The target is 2-dehydro-3-deoxy-D-gluconate 5-dehydrogenase from Bacillales.

Target sequence: MIDYKNLFDLSGKTAIITGASRGLGREMANALAQQGANIVAADLNLNDVEQAAGELKQEHNVEALAVQVDVTNEDEVEKLIESTVERFGKIDIVINNAGICQKIKAEEMSLKDWNKTMEVNVNGVFLVSKLAGVKMMETGGGSIINIASMSSFIANTEAQCAYNTSKAAVAMMTKCLANEWVSHNIRVNAIAPGYMETDMAKPLFAEGGELRHVLDYIPMKRLGKPFELGGLAIYLASEASSYATGSVFVVDGGYTIQ

Starting binder sequence: GFEEIKQEMIDKLDDKLPSELAKHLIDFVREKANEDKLEEFAEKNMALYLKVAAKVGVTDDYTLNAFKAALSDFVKKVKALKAS

In silico complex, binder last:
């Protein structure tokens, strides 16, 4: 008989989460840690990620390692992977959550800023996936979860061409890596969030905020809360999703169905 | 010294942040960074980040963390300089 209660158990697993200090990354780290996973919290600000790692250890009684990393720097990503393997011996789960978003008219966006979006949102996901994936091949497989966006599939009302382009690339990279790595028992999936209630988003969608009107285009008429991605992160990280690979899971309050 | 530490912060902001956001923050660093008023400088710099980020459409936490890292590193290095 299948034990559905324990199918989502992550005890003894090691998860790397990029952009883990705050927002969606921090909350997905909570979700995995609550299921017993040890967390490698990776982010640009060492103090913030050390605080996040300390909180994860205390709140969930798991091990947690803080790693300062710029995901666009291959040497720093190599160090992230080496530190993880040194501490935990393996990598079971990766959440590629680090990403940037600039809302700016296409004709006003410099090539430099365009490239910065691509470097973080695309190259960063590739570098972490590649280097972690090689280690997963050595230890019998794993699960990679990329944070795409509903913007992978639609043009928003806001001007954000670079962001949408980058997230479409992540959605396709997810499919390509899933296909290539099936033989290595590595599953690669994506979560495509809609408008989520993060610290940077809150003032934009508050009463009087510049993007308040966007709520009219969301069928549920609200932002998603970060915890509303947690169950999906657990599903995709665990054996519960053993038949899921190459899939992009949209969680957007219905935004993209119209 | 202090000017070298200040230039390191400027270089990080230019490298890590979108250009329009970086420009405003770099100007603030050049004009207002002060060895003797670090806490006040850090508070005002963070407030400026939030104001300008909203204005220029920067909406992600990862860019915020890049800025906080540069600011934290600056404060740490200036404190170390004053302790020597």
């Amino acid at each position: 008989m299948i034990d559905y209660k324990n199918l989502f158990d992550l005890s003894g697993k090691t998860a790397i989460i990029t952009g883990a200090s705050r927002g969606l990354g921090r909350e997905m780290a909570n979700a995995l840690a609550q299921q017993g996973a040890n967390i490698v919290a990776a982010d640009l600000n060492l103090n913030d990620v050390e605080q996040a790692a300390g909180e994860l250890k205390q709140e969930h009684n798991v091990e947690a390692l803080a790693v300062q990393v710029d995901v666009t720097n291959e040497d720093e990503v190599e160090k992230l992977i080496e530190s993880t393997v040194e501490r935990f011996g393996k990598i079971d789960i990766v959440i590629n959550n680090a990403g940037i978003c600039q809302k700016i008219k296409a004709e006003e966006m410099s090539l430099k800023d365009w490239n910065k979006t691509m470097e973080v949102n695309v190259n960063g996901v590739f570098l972490v996936s590649k280097l972690a994936g090689v280690k997963m091949m050595e230890t019998g497989g794993g699960s990679i979860i990329n944070i795409a966006s509903m913007s992978s599939f639609i043009a928003n009302t806001e001007a954000q061409c670079a962001y949408n382009t980058s997230k479409a690339a992540v959605a396709m990279m997810t499919k390509c890596l899933a296909n290539e790595w099936v033989s290595h028992n590595i599953r690669v999936n994506a979560i495509a969030p809609g408008y989520m209630e993060t610290d940077m988003a809150k003032p934009l969608f508050a009463e009087g905020g510049e993007l308040r009107h966007v709520l009219d285009y969301i069928p549920m008429k609200r932002l998603g809360k970060p915890f509303e991605l947690g169950g999906l992160a657990i599903y995709l990280a665990s054996e519960a999703s053993s038949y899921a690979t190459g899939s992009v899971f949209v969680v957007d309050g219905g935004y993209t169905i119209q | 010294g202090f000017e070298e530490i200040k230039q390191e912060m400027i270089d990080k902001l230019d490298d890590k942040l979108p250009s329009e956001l970086a420009k405003h923050l770099i100007d603030f660093v050049r004009e207002k960074a002060n060895e003797d008023k670090l806490e006040e400088f850090a508070e005002k710099n963070m407030a400026l980040y939030l104001k300008v980020a909203a204005k220029v459409g920067v909406t992600d936490d990862y860019t915020l963390n890049a800025f906080k890292a540069a600011l934290s590193d600056f404060v740490k290095k200036v404190k170390a300089l004053k302790a020597s």

Every structure and outcome here is a computed prediction, and none rests on a binding measurement.

The first design makes the edit Y62L, and predicted binding is reduced. Tyr62, in the binder's fourth helix, lies against the target's Leu44, Ala98, Ile100 and Val120 and hydrogen-bonds to the backbone of Val71. Leucine keeps much of the packing and adds target Gly99, but loses Val120 and the hydrogen bond. It may be too short to fill this hydrophobic patch.

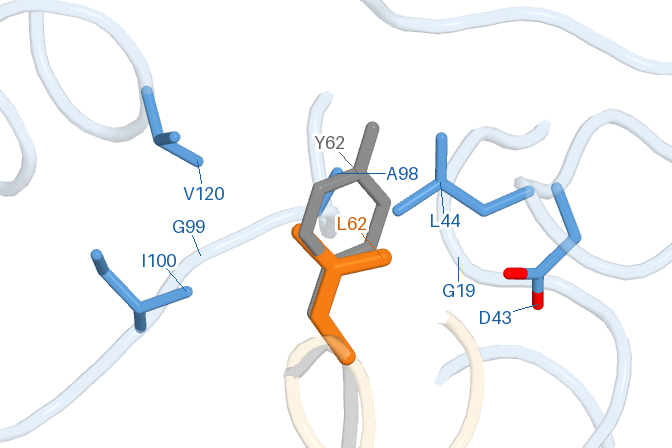
Y62L near target Leu44, Ile100 and Val120, with the old side chain in gray, the new one in orange and target residues in blue. The close-ups each come from a single predicted structure, whose polar contacts are dashed; only those that persist from model to model count as bonds in the text.

With L17Y, the design ranks far lower. Leu17 sits in the loop after the binder's first helix and only grazes target Lys116. The tyrosine version yields no reliable model of the complex, so there are no new contacts to read. One possibility is that the bulky ring disturbs the loop's shape.

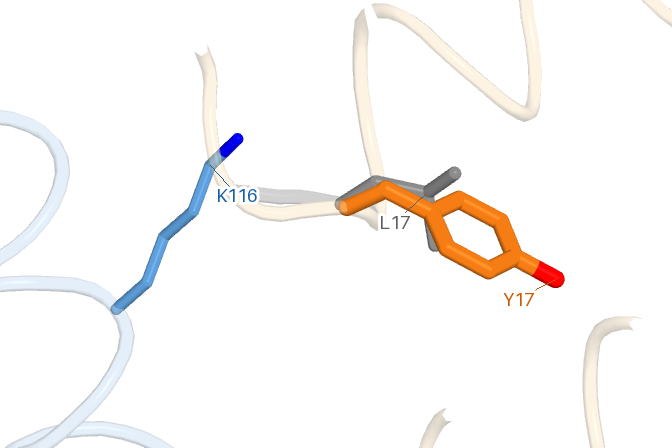
L17Y beside target Lys116.

N65S is expected to give a stronger binder. Asn65, in the fourth helix, hydrogen-bonds to target Arg22 and Asp43 and presses against them. Serine keeps the hydrogen bonding with less bulk, which may let the helix settle more comfortably.

Other binder residues shift too. Pro18 gains contact with target Ile100, Asp60 packs against Cys101, and Lys68 forms a backbone hydrogen bond with Asn45, while Tyr62 gives up Ala98 and Ile100. The N65S variant becomes the working design.

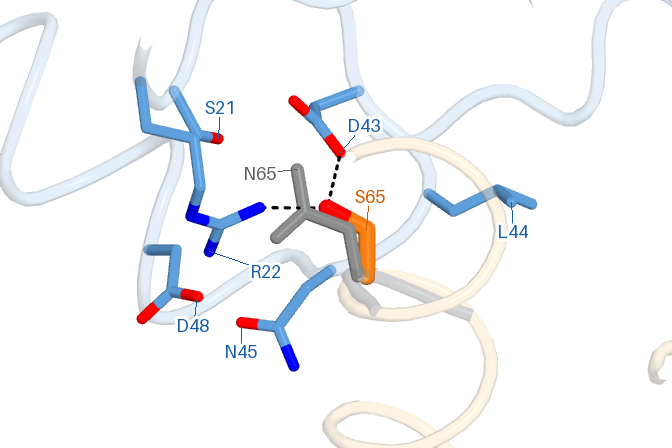
N65S with target Arg22, Asp43 and their neighbors.

Predicted affinity is lower with S19K. Ser19, in the binder's second helix, hydrogen-bonds to target Asp113 through both backbone and side chain. Lysine might seem a natural partner for an aspartate, but it forms no salt bridge and keeps only the backbone bond. A short hydroxyl side chain appears to suit this spacing better.

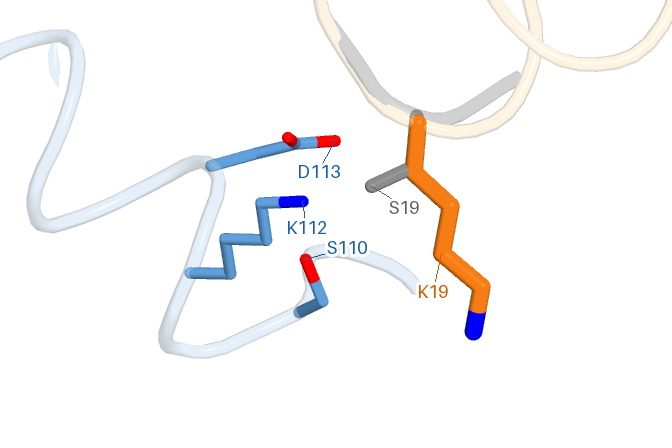
S19K near target Ser110, Lys112 and Asp113.

The Y62V design ranks lower. In the working design, the binder's Tyr62 rests on target Leu44, Gly99 and Val120, and its hydrogen bond now goes to Asp70. Valine touches Ala98, Gly99 and Ile100 but reaches none of Leu44, Val120 or Asp70. As with leucine, a smaller aliphatic side chain seems to leave the patch underfilled.

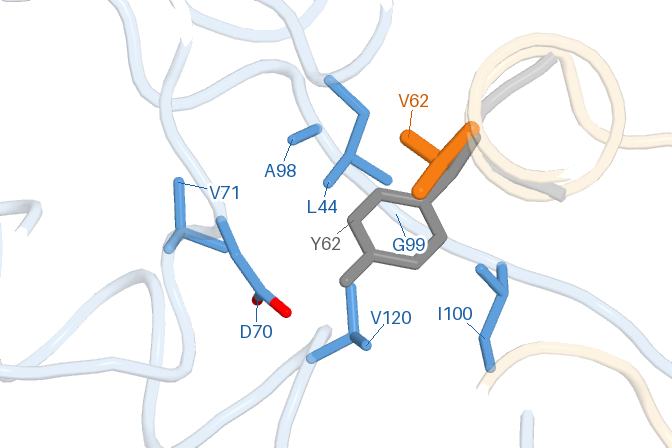
Y62V among target Leu44, Asp70, Ala98, Gly99, Ile100 and Val120.

L50E leaves predicted binding essentially unchanged. Leu50, in the binder's third helix, only brushes target Met200, and glutamate finds no lasting partner. A backbone hydrogen bond between binder Thr59 and target Cys101 also drops out, at no evident cost. The working design keeps its leucine.

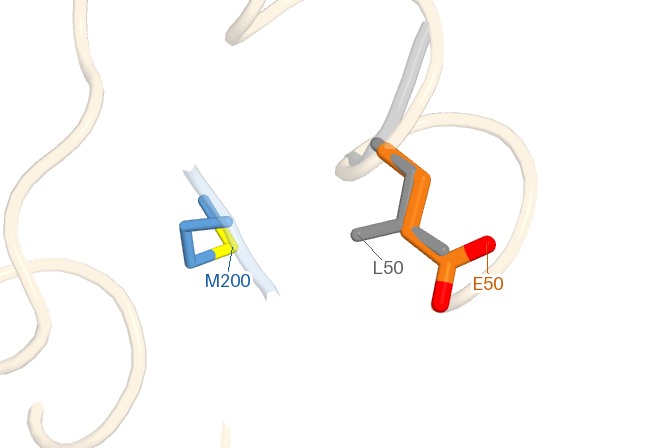
L50E near target Met200.

After Y62F, predicted affinity is about the same. Phenylalanine cannot make the hydrogen bond to target Asp70, but it still covers Leu44 and Val120, and it touches Ile100 in place of Gly99. Alongside the leucine and valine results, this suggests that the ring and its reach to Val120 matter more than the hydroxyl. Tyrosine stays in the working design.

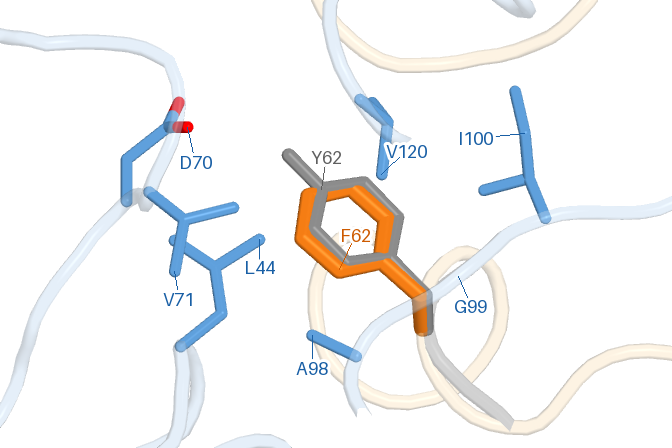
Y62F with target Leu44, Asp70, Ile100 and Val120.

D60N is expected to make a much weaker binder. Asp60, in the loop before the binder's fourth helix, lies along target Gly99, Ile100 and Cys101 and hydrogen-bonds to the Cys101 backbone. Asparagine keeps that bond and adds one to the Gly99 backbone, so its own contacts hardly explain the drop.

Nearby, however, binder Gly57 and Thr59 lose their backbone hydrogen bonds to target Lys103 and Cys101. The charged carboxylate may help hold the binder's loop in register with the target's, in a way that a neutral amide cannot.

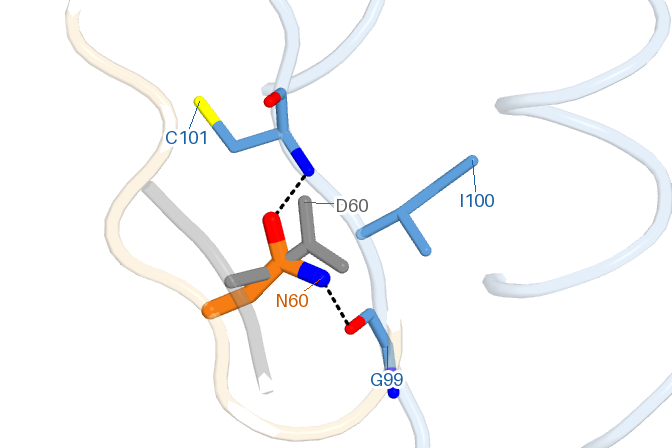
D60N against target Gly99, Ile100 and Cys101.

The L50I design ranks about level with the working design and is not adopted. Isoleucine lets go of the faint contact with target Met200 and gains nothing steady in return. With charged and hydrophobic replacements both tolerated, binder position 50 appears to contribute little to the interface.

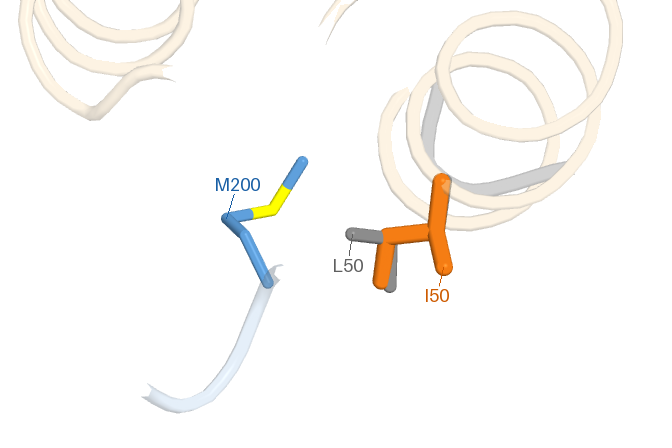
L50I near target Met200.

With S19D, predicted binding is reduced. The binder's new aspartate keeps the backbone bond to target Asp113, hydrogen-bonds to Ser110 and forms a salt bridge with Lys112. But it also replaces serine's side-chain bond to Asp113 with a close approach of like charges. Lysine and aspartate both give up that bond, which is probably worth more than the contacts gained here.

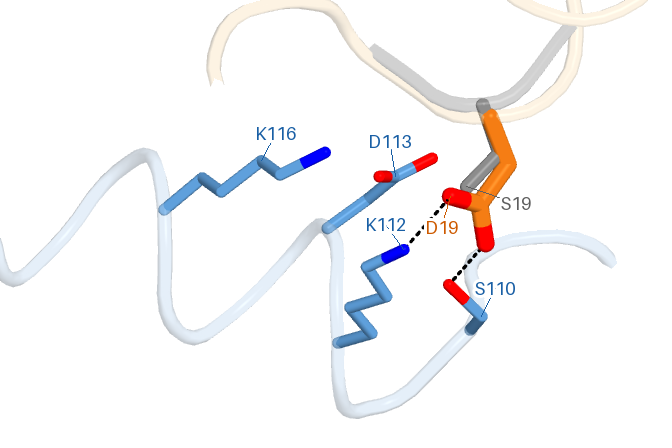
S19D among target Ser110, Lys112, Asp113 and Lys116.

Predicted affinity is far lower for S65D. The binder's Ser65 hydrogen-bonds to target Arg22 and Asp43, and with aspartate there the complex can no longer be modelled with confidence. A carboxylate could in principle pair with Arg22, but it would also sit beside Asp43. Repulsion is a plausible cause, since the similarly sized but neutral asparagine was accommodated.

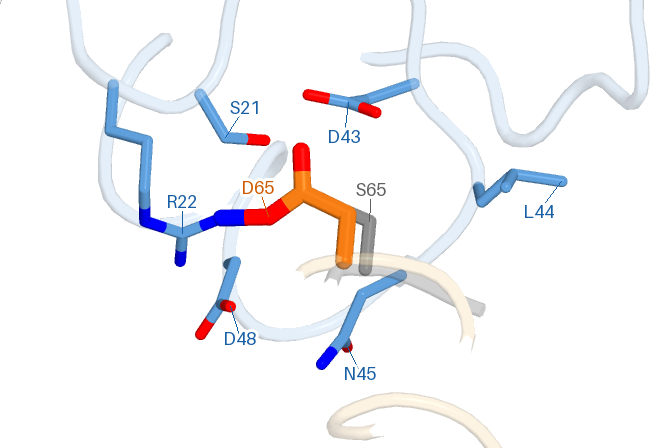
S65D near target Arg22, Asp43 and Asp48.

A69N makes no real difference to predicted binding. Ala69, in the binder's fourth helix, rests against target Asn45. Asparagine keeps that contact and adds hydrogen bonds to Asn45 and the Leu44 backbone. Meanwhile, binder Thr59 and Asp60 lose some of their contact with target Cys101. The gains and losses may cancel, or the new bonds may do little more than replace bonds to water. Alanine is retained.

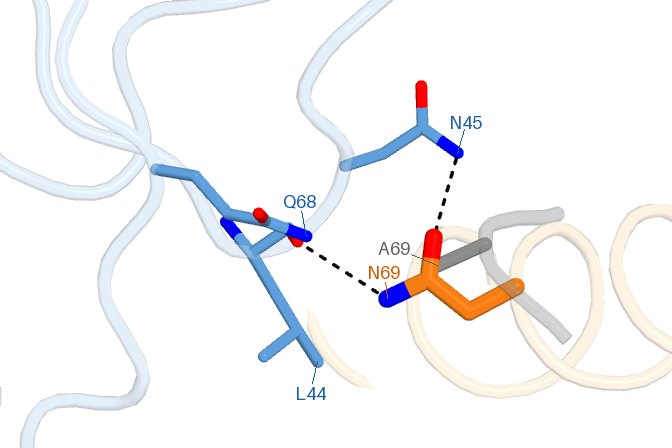
A69N beside target Leu44, Asn45 and Gln68.

The D60T design ranks far lower. Threonine still lies along target Gly99, Ile100 and Cys101, but it lacks aspartate's hydrogen bond to the Cys101 backbone. As with asparagine, the backbone link from binder Gly57 to target Lys103 disappears. Asparagine kept the Cys101 bond and also fared badly, so the likelier common cause is the loss of the carboxylate itself.

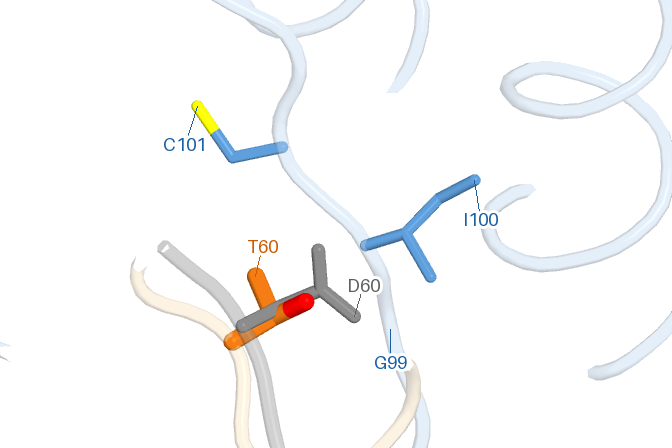
D60T against target Gly99, Ile100 and Cys101.

Predicted binding is practically unchanged by A54G. Ala54, in the binder's third helix, makes only glancing contact with target Glu210, and glycine does the same. Glycine tends to destabilize helices, but no penalty shows here, and the methyl group seems to offer the target little. The edit is not carried forward.

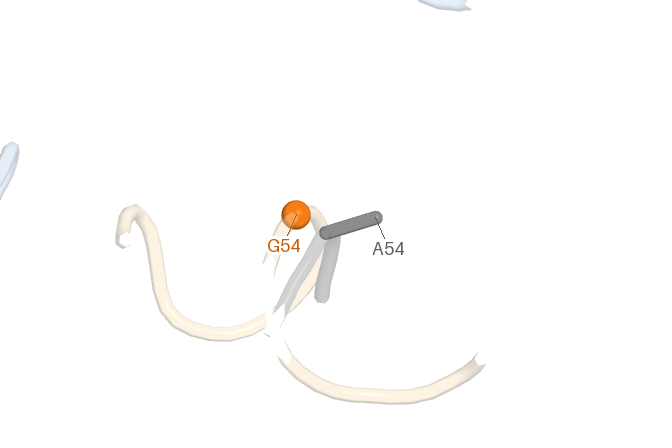
A54G, with no target residue close enough to be drawn.

With S72D, predicted binding is improved. Ser72, further along the binder's fourth helix, hydrogen-bonds to target Asn47. Aspartate keeps that partner and also reaches Asn45. A carboxylate is a good acceptor for asparagine amides, which probably explains the gain, whereas at binder positions 19 and 65 it faced another acid. S72D joins N65S in the working design.

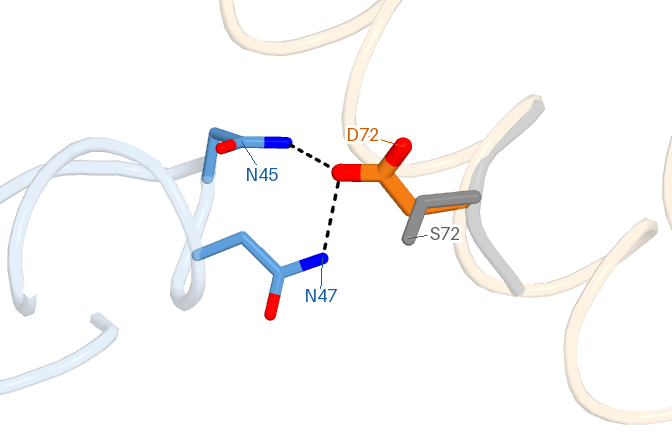
S72D with target Asn45 and Asn47.

T59E leaves predicted affinity about where it was. In the working design, Thr59 sits in the binder's loop next to Asp60 and only skims target Cys101, Met200 and Leu204. Glutamate lies against Lys103 and Leu204 and forms a salt bridge with the lysine. Such pairs often gain little when water competes for the charges, which may be the case here. Threonine stays.

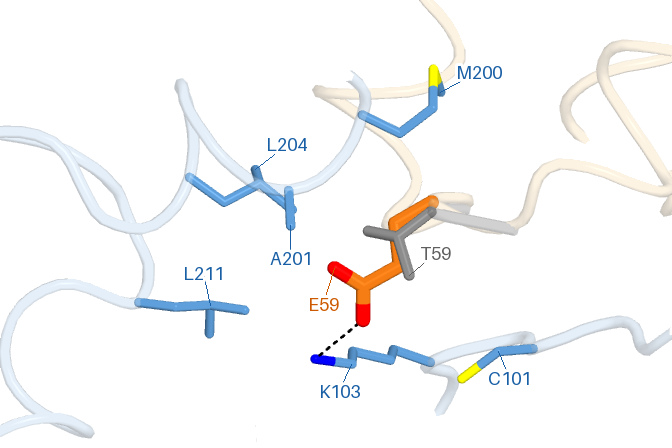
T59E near target Cys101, Lys103, Met200 and Leu204.

The L17Q design is expected to be a weaker binder. Where the binder's leucine made only light contact with target Lys116, glutamine gains a backbone hydrogen bond to it, though binder Asp60 loses its packing against target Cys101. These contacts do not clearly explain the result. Since tyrosine also ranked lower, leucine's size and hydrophobicity may help shape the binder's own loop.

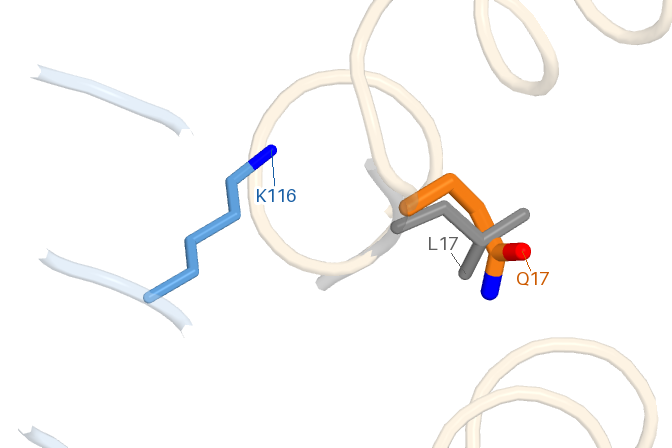
L17Q beside target Lys116.

The best design overall carries N65S/S72D. It ranks far higher than the starting binder, and its interface is predicted with confidence.

Final binder sequence: GFEEIKQEMIDKLDDKLPSELAKHLIDFVREKANEDKLEEFAEKNMALYLKVAAKVGVTDDYTLSAFKAALDDFVKKVKALKAS

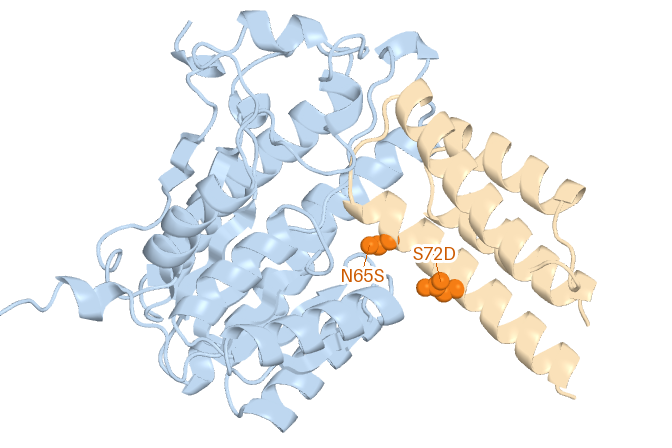
The whole final complex, with the target in pale blue, the binder in pale orange and the side chains changed from the start as orange spheres.

For this target, the predictions favor an interface built around the binder's fourth helix and the loop leading into it. Binder position 60 calls for aspartate against the target's Gly99 to Cys101 stretch, where even asparagine is a poor substitute. Position 62 needs an aromatic ring, tyrosine or phenylalanine, that reaches target Leu44 and Val120, and leucine and valine fall short. Position 65 does best with a small, neutral serine bonding to target Arg22 and Asp43, while position 72 prefers an aspartate that engages target Asn45 and Asn47.

Around the binder's first loop, the predictions favor serine at position 19, facing target Asp113, and leucine at position 17 despite its slight contact. Salt bridges from binder Asp14, Lys16 and Lys68 to target Lys112, Asp70 and Asp48, respectively, are present in both the starting and final models, although no edit tests them. Binder positions 50, 54, 59 and 69 tolerate the changes tried without any predicted gain.

The changes to avoid are removing the carboxylate at 60, dropping the ring at 62, putting tyrosine or glutamine at 17 or lysine at 19, and placing an acid beside target Asp43 or Asp113. An extra hydrogen bond or salt bridge does not reliably raise predicted affinity, and the edits that help here keep their existing hydrogen-bond partners while trimming bulk or reaching a new one.